# Designing a nanobody against a LAGLIDADG endonuclease

The target was a LAGLIDADG endonuclease from Bacillaceae, or possibly one domain of it: MITIERVSKVLNHFNIAFTENAVIGLLATWILEKSPRIENGYYSRNTKYGYSVNVDSLMNFLLNRGFTEKEIKEIISA

The starting nanobody, numbered sequentially along its chain, was: QVQLVESGGGLVQPGGSLRLSCAASGFTFSFSEMNWYRQVPGQGLEWVTSINILGTTRYADSVKGRFTVSRDNPKSTVSLQMNSLKPEDTGVYYCMAEDFLVGPEDHWGQGTQVTVSS

Co-folded model of the target and the binder:
């Protein structure tokens, strides 16, 4: 899983989305998928949203936009 | 105060139909994912269907083709049309809201009983 905050930075790098609210919109429309909540829905590494992003859905989203797996992994891991 | 109130449950014969409604208040309904769950005797809590903010739907395999979820954002309601009902659909049906703006809590209704029996 990956935080909404981190996803916003990843998508900003790729010039796709620039705000955390934009990432929330991608989740709310099922373009990106949520990860399960951890421990009563409060934490998955931060407390701001109570849920996080499924990393495989982010990978597939970026692959479908024409980025390579290597490029994507380098940015997700930075 | 968030409130979800289910209605429309009842007793119906196999092959029959029911329409459940969930009236919502106290949160931004149009930016919430709405869900139906059911508590089936002996089976625990089971996800039935979801509808997102665009009206896109997902269904459990056990209800596909028989159940239809819909939402009416101006009226802050979500509905579940249940057709071709089977005895295994018997249970307490709960409406649940996931509000993307407010954080970690899911909001649940009190449930409405559906009984499918000869």

Every structure and every effect on binding described here came from computation, and none was measured.

## CDR2 and the CDR3 loop

The first variant, Asn52Ser + Arg58Ser + Pro104His, was predicted to diminish binding. Both serines still touched target Trp30, but CDR2 lost Asn52's hydrogen bond to the backbone of target Thr29 and Arg58's salt bridge to target Glu33. The nanobody shifted, and its new His104 reached target Tyr49 and the backbone of target Arg45, apparently too little compensation.

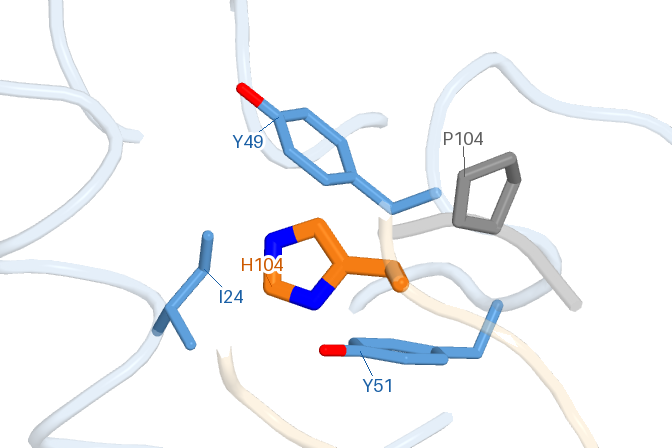
Pro104His near target Ile24, Tyr49 and Tyr51, with the old binder laid onto the new pose; old side chains are gray, new ones orange and target residues blue. These views use one predicted model apiece and draw its polar contacts as dashes; some don't hold up in repeat predictions, and the text doesn't count them.

Asn52Ser alone was expected to hurt badly, leaving no reliable model of the complex. Serine is shorter than asparagine and may not have reached the backbone of target Thr29. The same substitution had done less harm in the first variant, so its cost evidently depended on context.

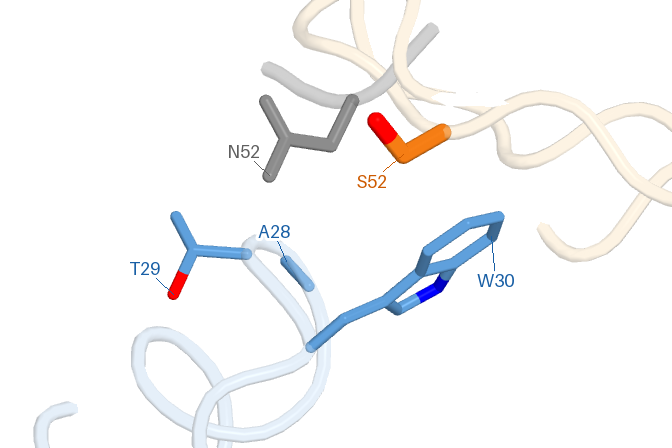
Asn52Ser beside target Ala28, Thr29 and Trp30.

Pro104Ile was predicted to boost binding and became the current lead. The CDR3 proline had only grazed the target, whereas isoleucine rested against target Gly50. The binder moved, losing Phe100's contact with target Tyr51 but bringing in its framework: Tyr37 and Leu45 engaged target Tyr43, and Gln43 hydrogen-bonded to target Tyr42. Replacing a rigid proline may have allowed this broader fit.

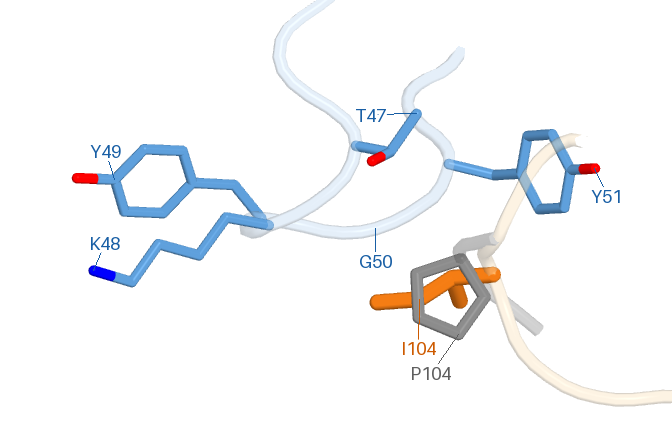
Pro104Ile near target Lys48, Tyr49, Gly50 and Tyr51, with the old binder laid onto the new pose.

With Leu54Trp, predicted binding stayed about the same, and the lead was kept. The larger CDR2 side chain preserved the contact with target Thr29 and added target Ile31, while binder Asn52 regained its hydrogen bond to the Thr29 backbone. There seemed to be room for bulk here, but little reward.

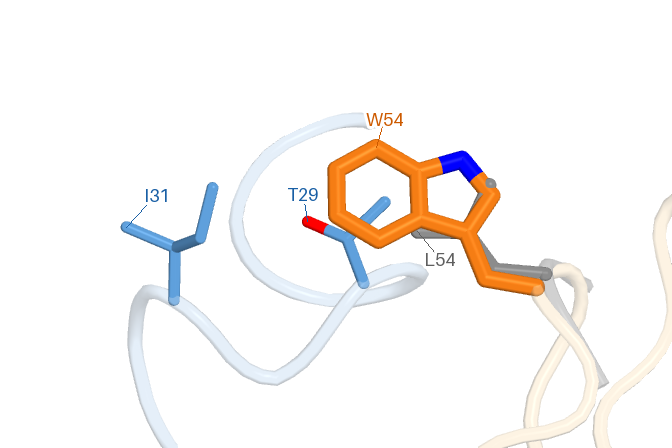
Leu54Trp beside target Thr29 and Ile31.

## Around target Trp30 and Lys34

Glu33Met + Arg58Asn + Phe100Tyr was predicted to diminish binding sharply. In CDR1, binder Glu33 had hydrogen-bonded to target Trp30 and paired with target Lys34; methionine kept only the packing against the tryptophan. Binder Asn58 gave up the salt bridge to the target's own Glu33, and binder Tyr100 lacked phenylalanine's contact with target Lys34. The lost charge pairs were a plausible cause.

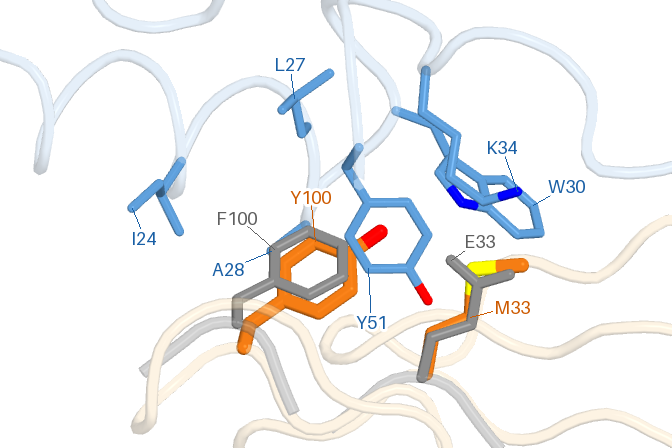
Phe100Tyr and Glu33Met among target Ile24, Leu27, Ala28, Trp30, Lys34 and Tyr51.

Glu98Thr + Phe100Tyr + Leu101Ser, all in CDR3, was expected to help and took over as the current lead. Binder Tyr100 kept the hydrophobic contacts with target Ile24, Leu27 and Ala28, and this time hydrogen-bonded to target Lys34. Binder Thr98 surrendered glutamate's salt bridges to target Lys34 and Arg37 and its hydrogen bond to target Tyr51, while position 101 stayed out of steady contact.

Elsewhere, binder Asp106 settled against target Tyr51 and binder Trp108 against target Arg45, although binder Gln43 lost its hydrogen bond and binder Trp47 left target Ile38. No substitution could be credited individually, but the salt bridges from position 98 were dispensable in this setting.

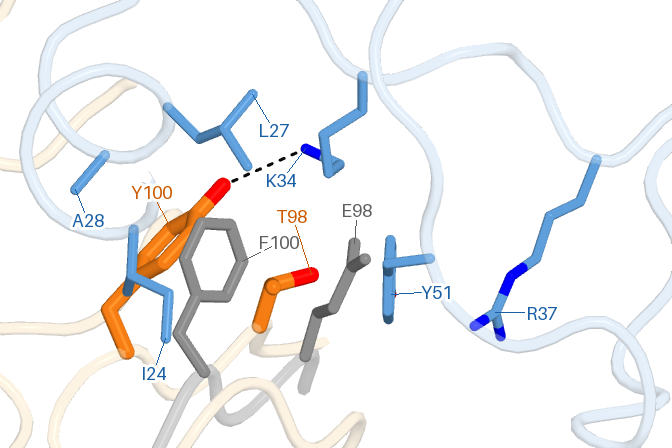
Phe100Tyr and Glu98Thr among target Ile24, Leu27, Ala28, Lys34, Arg37 and Tyr51.

A steep fall in predicted binding followed Glu33Tyr, and the binder could no longer be placed with confidence. Tyrosine can form hydrogen bonds, but like the methionine tried earlier, it has no negative charge to offer target Lys34. Its ring may also have crowded target Trp30.

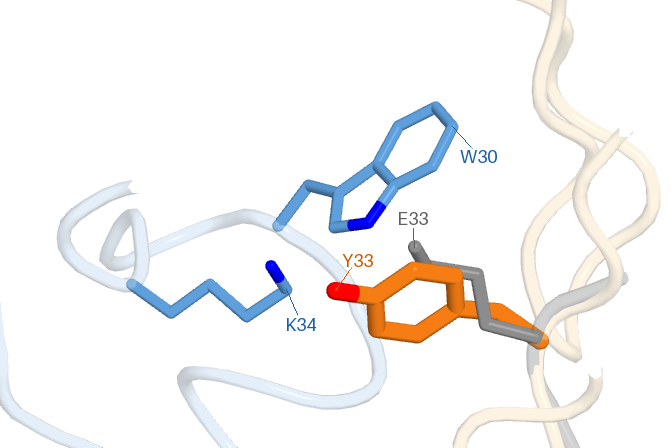
Glu33Tyr beside target Trp30 and Lys34.

## The edges of CDR1 and CDR3

Val102Tyr was expected neither to help nor to hurt, so it was not adopted. Neither side chain at this CDR3 position made lasting contact with the target, which probably explained the indifference.

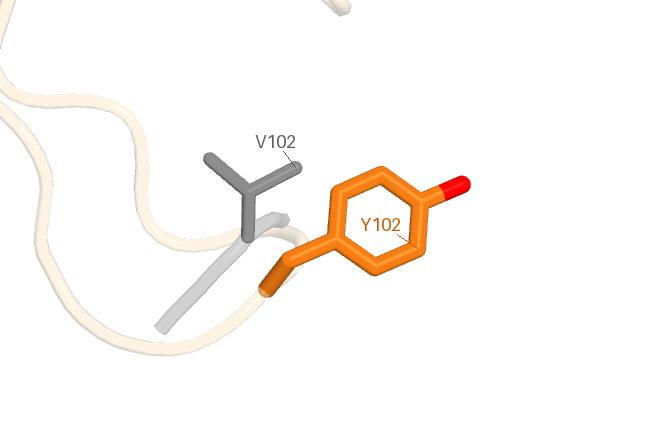
Val102Tyr, with no target residue close enough to draw.

Ser30Thr + Phe31Asn + Val102Tyr was predicted to boost binding, and all three substitutions entered the current lead. None of these binder positions touched the target consistently before or after, so the contacts did not explain the gain. Since Val102Tyr alone had been neutral, the CDR1 pair probably mattered, perhaps through loop shape.

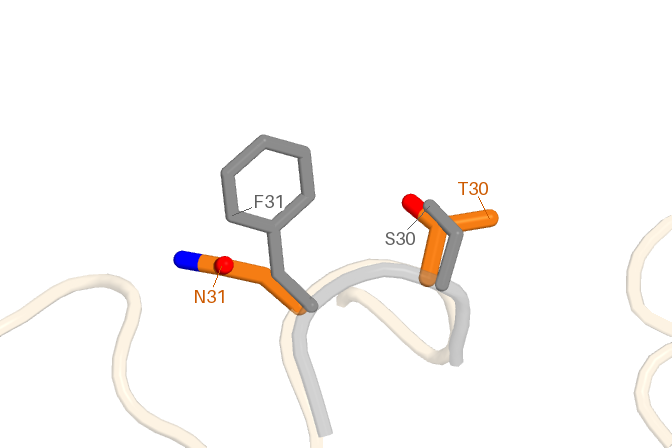
Phe31Asn and Ser30Thr, with no target residue near enough to show.

## CDR2 and the target's 28–33 stretch

The single substitution Arg58Tyr was expected to hurt. Tyrosine still lay against target Trp30 but could not reproduce the salt bridge to target Glu33. Serine and asparagine had shown the same pattern, suggesting that binder position 58 needed its positive charge as well as its packing.

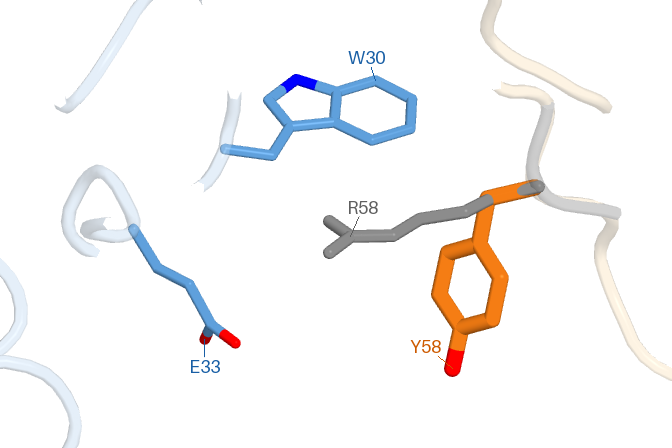
Arg58Tyr beside target Trp30 and Glu33.

For Asn52Pro + Arg58Asp + Gly103Pro, the predicted loss of binding was large, and no trustworthy complex emerged. Proline at binder position 52 had no amide to hydrogen-bond with target Thr29, and aspartate at 58 would have faced the like charge of target Glu33. Replacing binder Gly103, which had only brushed target Ile24, may also have stiffened CDR3.

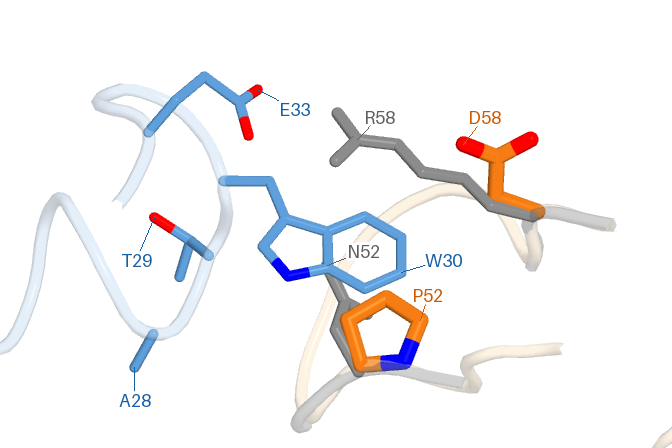
Asn52Pro and Arg58Asp near target Ala28, Thr29, Trp30 and Glu33, with the variant laid onto the earlier design's pose.

Ile53Trp + Tyr100Arg + Gly103Val was also predicted to diminish binding greatly, leaving the binder's position uncertain. Arginine at 100 would have brought a positive charge to a hydrophobic patch beside target Lys34. Tryptophan may have been too large for the spot where binder Ile53 met target Ala28 and Thr29, and valine at 103 would have restricted the loop. Their separate effects remained unknown.

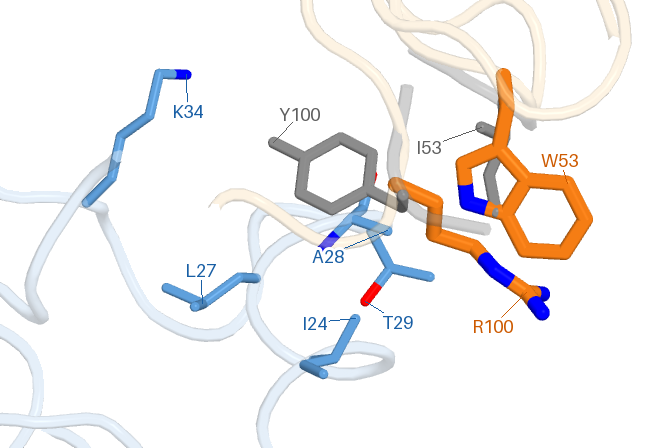
Tyr100Arg and Ile53Trp near target Ile24, Leu27, Ala28, Thr29 and Lys34.

Glu33Val + Ser50Tyr + Arg58Asp was expected to hurt severely and gave no dependable binding arrangement. All three original binder residues had touched target Trp30. The variant removed the charges that paired with target Lys34 and Glu33, and it put a bulky ring where a small serine had sat against the tryptophan.

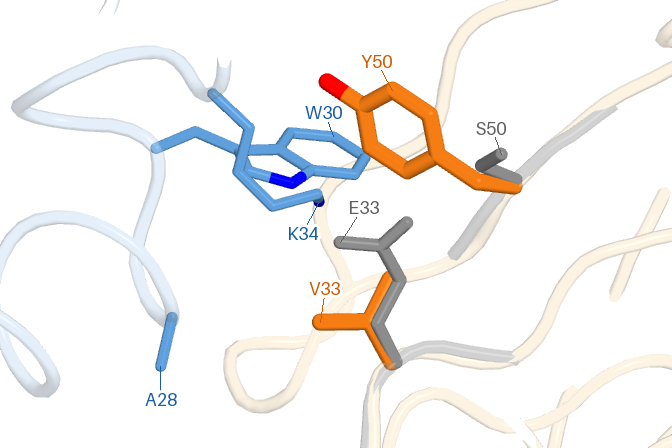
Glu33Val and Ser50Tyr near target Ala28, Trp30 and Lys34, with the variant laid onto the earlier design's pose.

Ile51Arg + Ile53Arg + Gly103Asn was predicted to diminish binding. Binder positions 51 and 103 remained at the fringes of target Trp30 and Ile24, respectively. The visible change was at binder position 53, where arginine only skimmed target Ala28 and Thr29. A compact hydrophobic side chain probably suited that surface better, though this substitution was not tested alone.

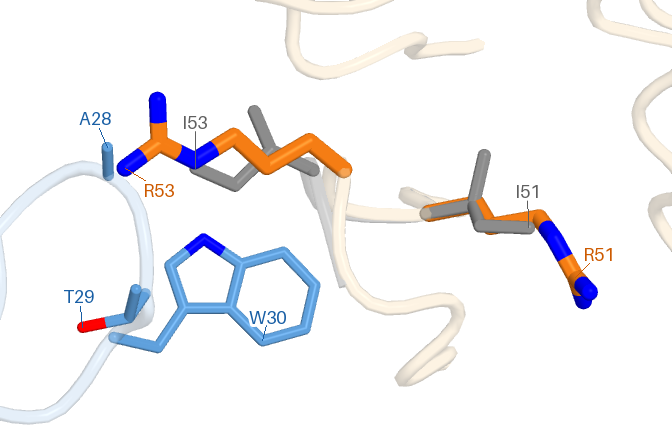
Ile53Arg and Ile51Arg beside target Ala28, Thr29 and Trp30.

Asn52Leu was expected to hurt a great deal, and the model could not settle on a convincing complex. Leucine is close to asparagine in size and shape, but its side chain cannot hydrogen-bond. Together with the serine result, this suggested that reaching the backbone of target Thr29 required both the length and the polarity of asparagine.

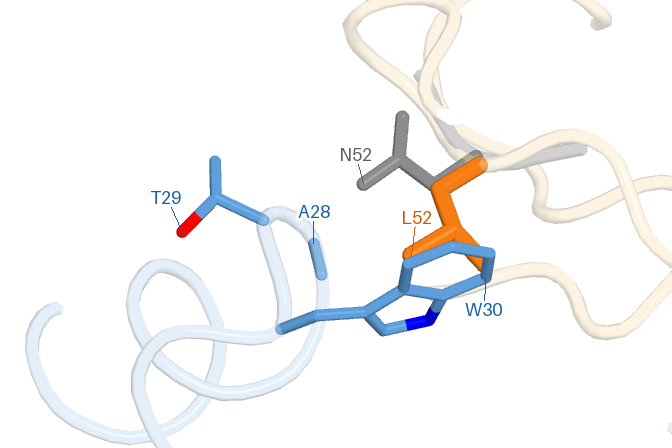
Asn52Leu near target Ala28, Thr29 and Trp30, with the variant laid onto the earlier design's pose.

## Where CDR3 meets the target

Ser50Tyr + Thr56Ala + Asp106Ser was predicted to diminish binding drastically, with no reliable placement of the nanobody. Binder Asp106 had formed a salt bridge with target Arg37 and hydrogen bonds with target Tyr43 and Tyr51, a network that a short, neutral serine was unlikely to sustain. The CDR2 substitutions both altered side chains lining target Trp30, so either region could have been responsible.

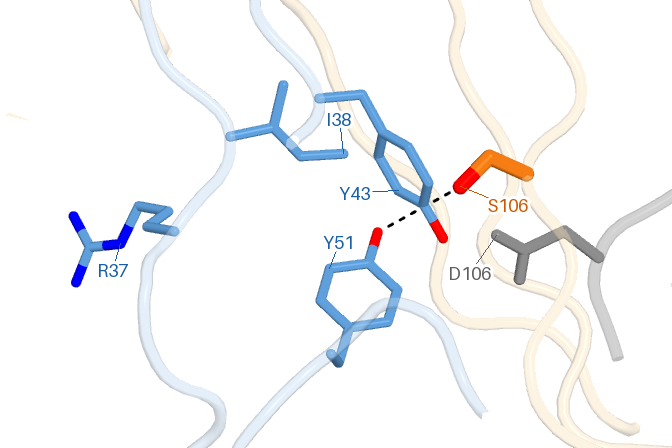
Asp106Ser among target Arg37, Ile38, Tyr43 and Tyr51.

Tyr100Ile was expected to hurt. Isoleucine still touched target Ile24 and Ala28, but it lost the contact with target Leu27 and the hydrogen bond to target Lys34. Being hydrophobic was apparently not enough, and the patch seemed to suit the reach of an aromatic ring.

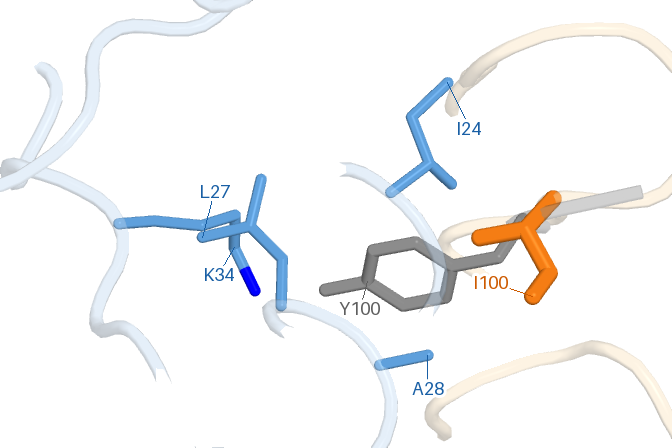
Tyr100Ile beside target Ile24, Leu27, Ala28 and Lys34.

## What the target wants from a binder

The best design carried Ser30Thr + Phe31Asn + Glu98Thr + Phe100Tyr + Leu101Ser + Val102Tyr + Pro104Ile. It had a confidently modelled interface and was predicted to bind far better than the starting nanobody.

Its sequence was: QVQLVESGGGLVQPGGSLRLSCAASGFTFTNSEMNWYRQVPGQGLEWVTSINILGTTRYADSVKGRFTVSRDNPKSTVSLQMNSLKPEDTGVYYCMATDYSYGIEDHWGQGTQVTVSS

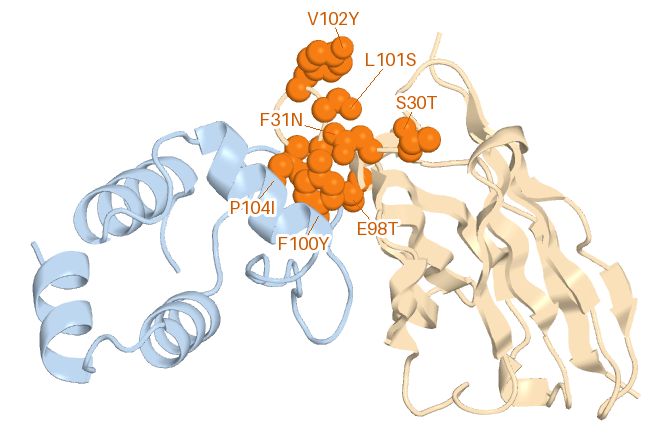
The final complex, with the target in pale blue, the binder in pale orange and the side chains that differ from the start as orange spheres.

Around target Trp30, the predictions favored keeping the original binder residues: an acidic Glu33 for target Lys34, a basic Arg58 for target Glu33, and the amide of Asn52 for the backbone of target Thr29. Single substitutions supported each choice. Small Ser50 and Thr56 and hydrophobic Ile53 completed this part of the binder, although they were only changed in combinations.

In CDR3, the predictions favored an aromatic residue at 100, covering target Ile24, Leu27 and Ala28, with tyrosine also able to hydrogen-bond to target Lys34. They preferred isoleucine to proline at 104, where it ended up against target Ile24 and Tyr51. Binder Asp106 supplied an acidic partner for target Arg37, though its role was never isolated. Framework Tyr37, Gln43, Leu45 and Trp108 extended the interface across target Tyr42, Tyr43 and Arg45.

Extra bulk at binder positions 54 and 102 brought no predicted benefit by itself. The changes to avoid, on these predictions, were removing the charges at binder positions 33 and 58, replacing Asn52 and giving up the ring at 100. With less certainty, the same went for crowding target Trp30 from position 50 or putting a large or charged side chain at 53.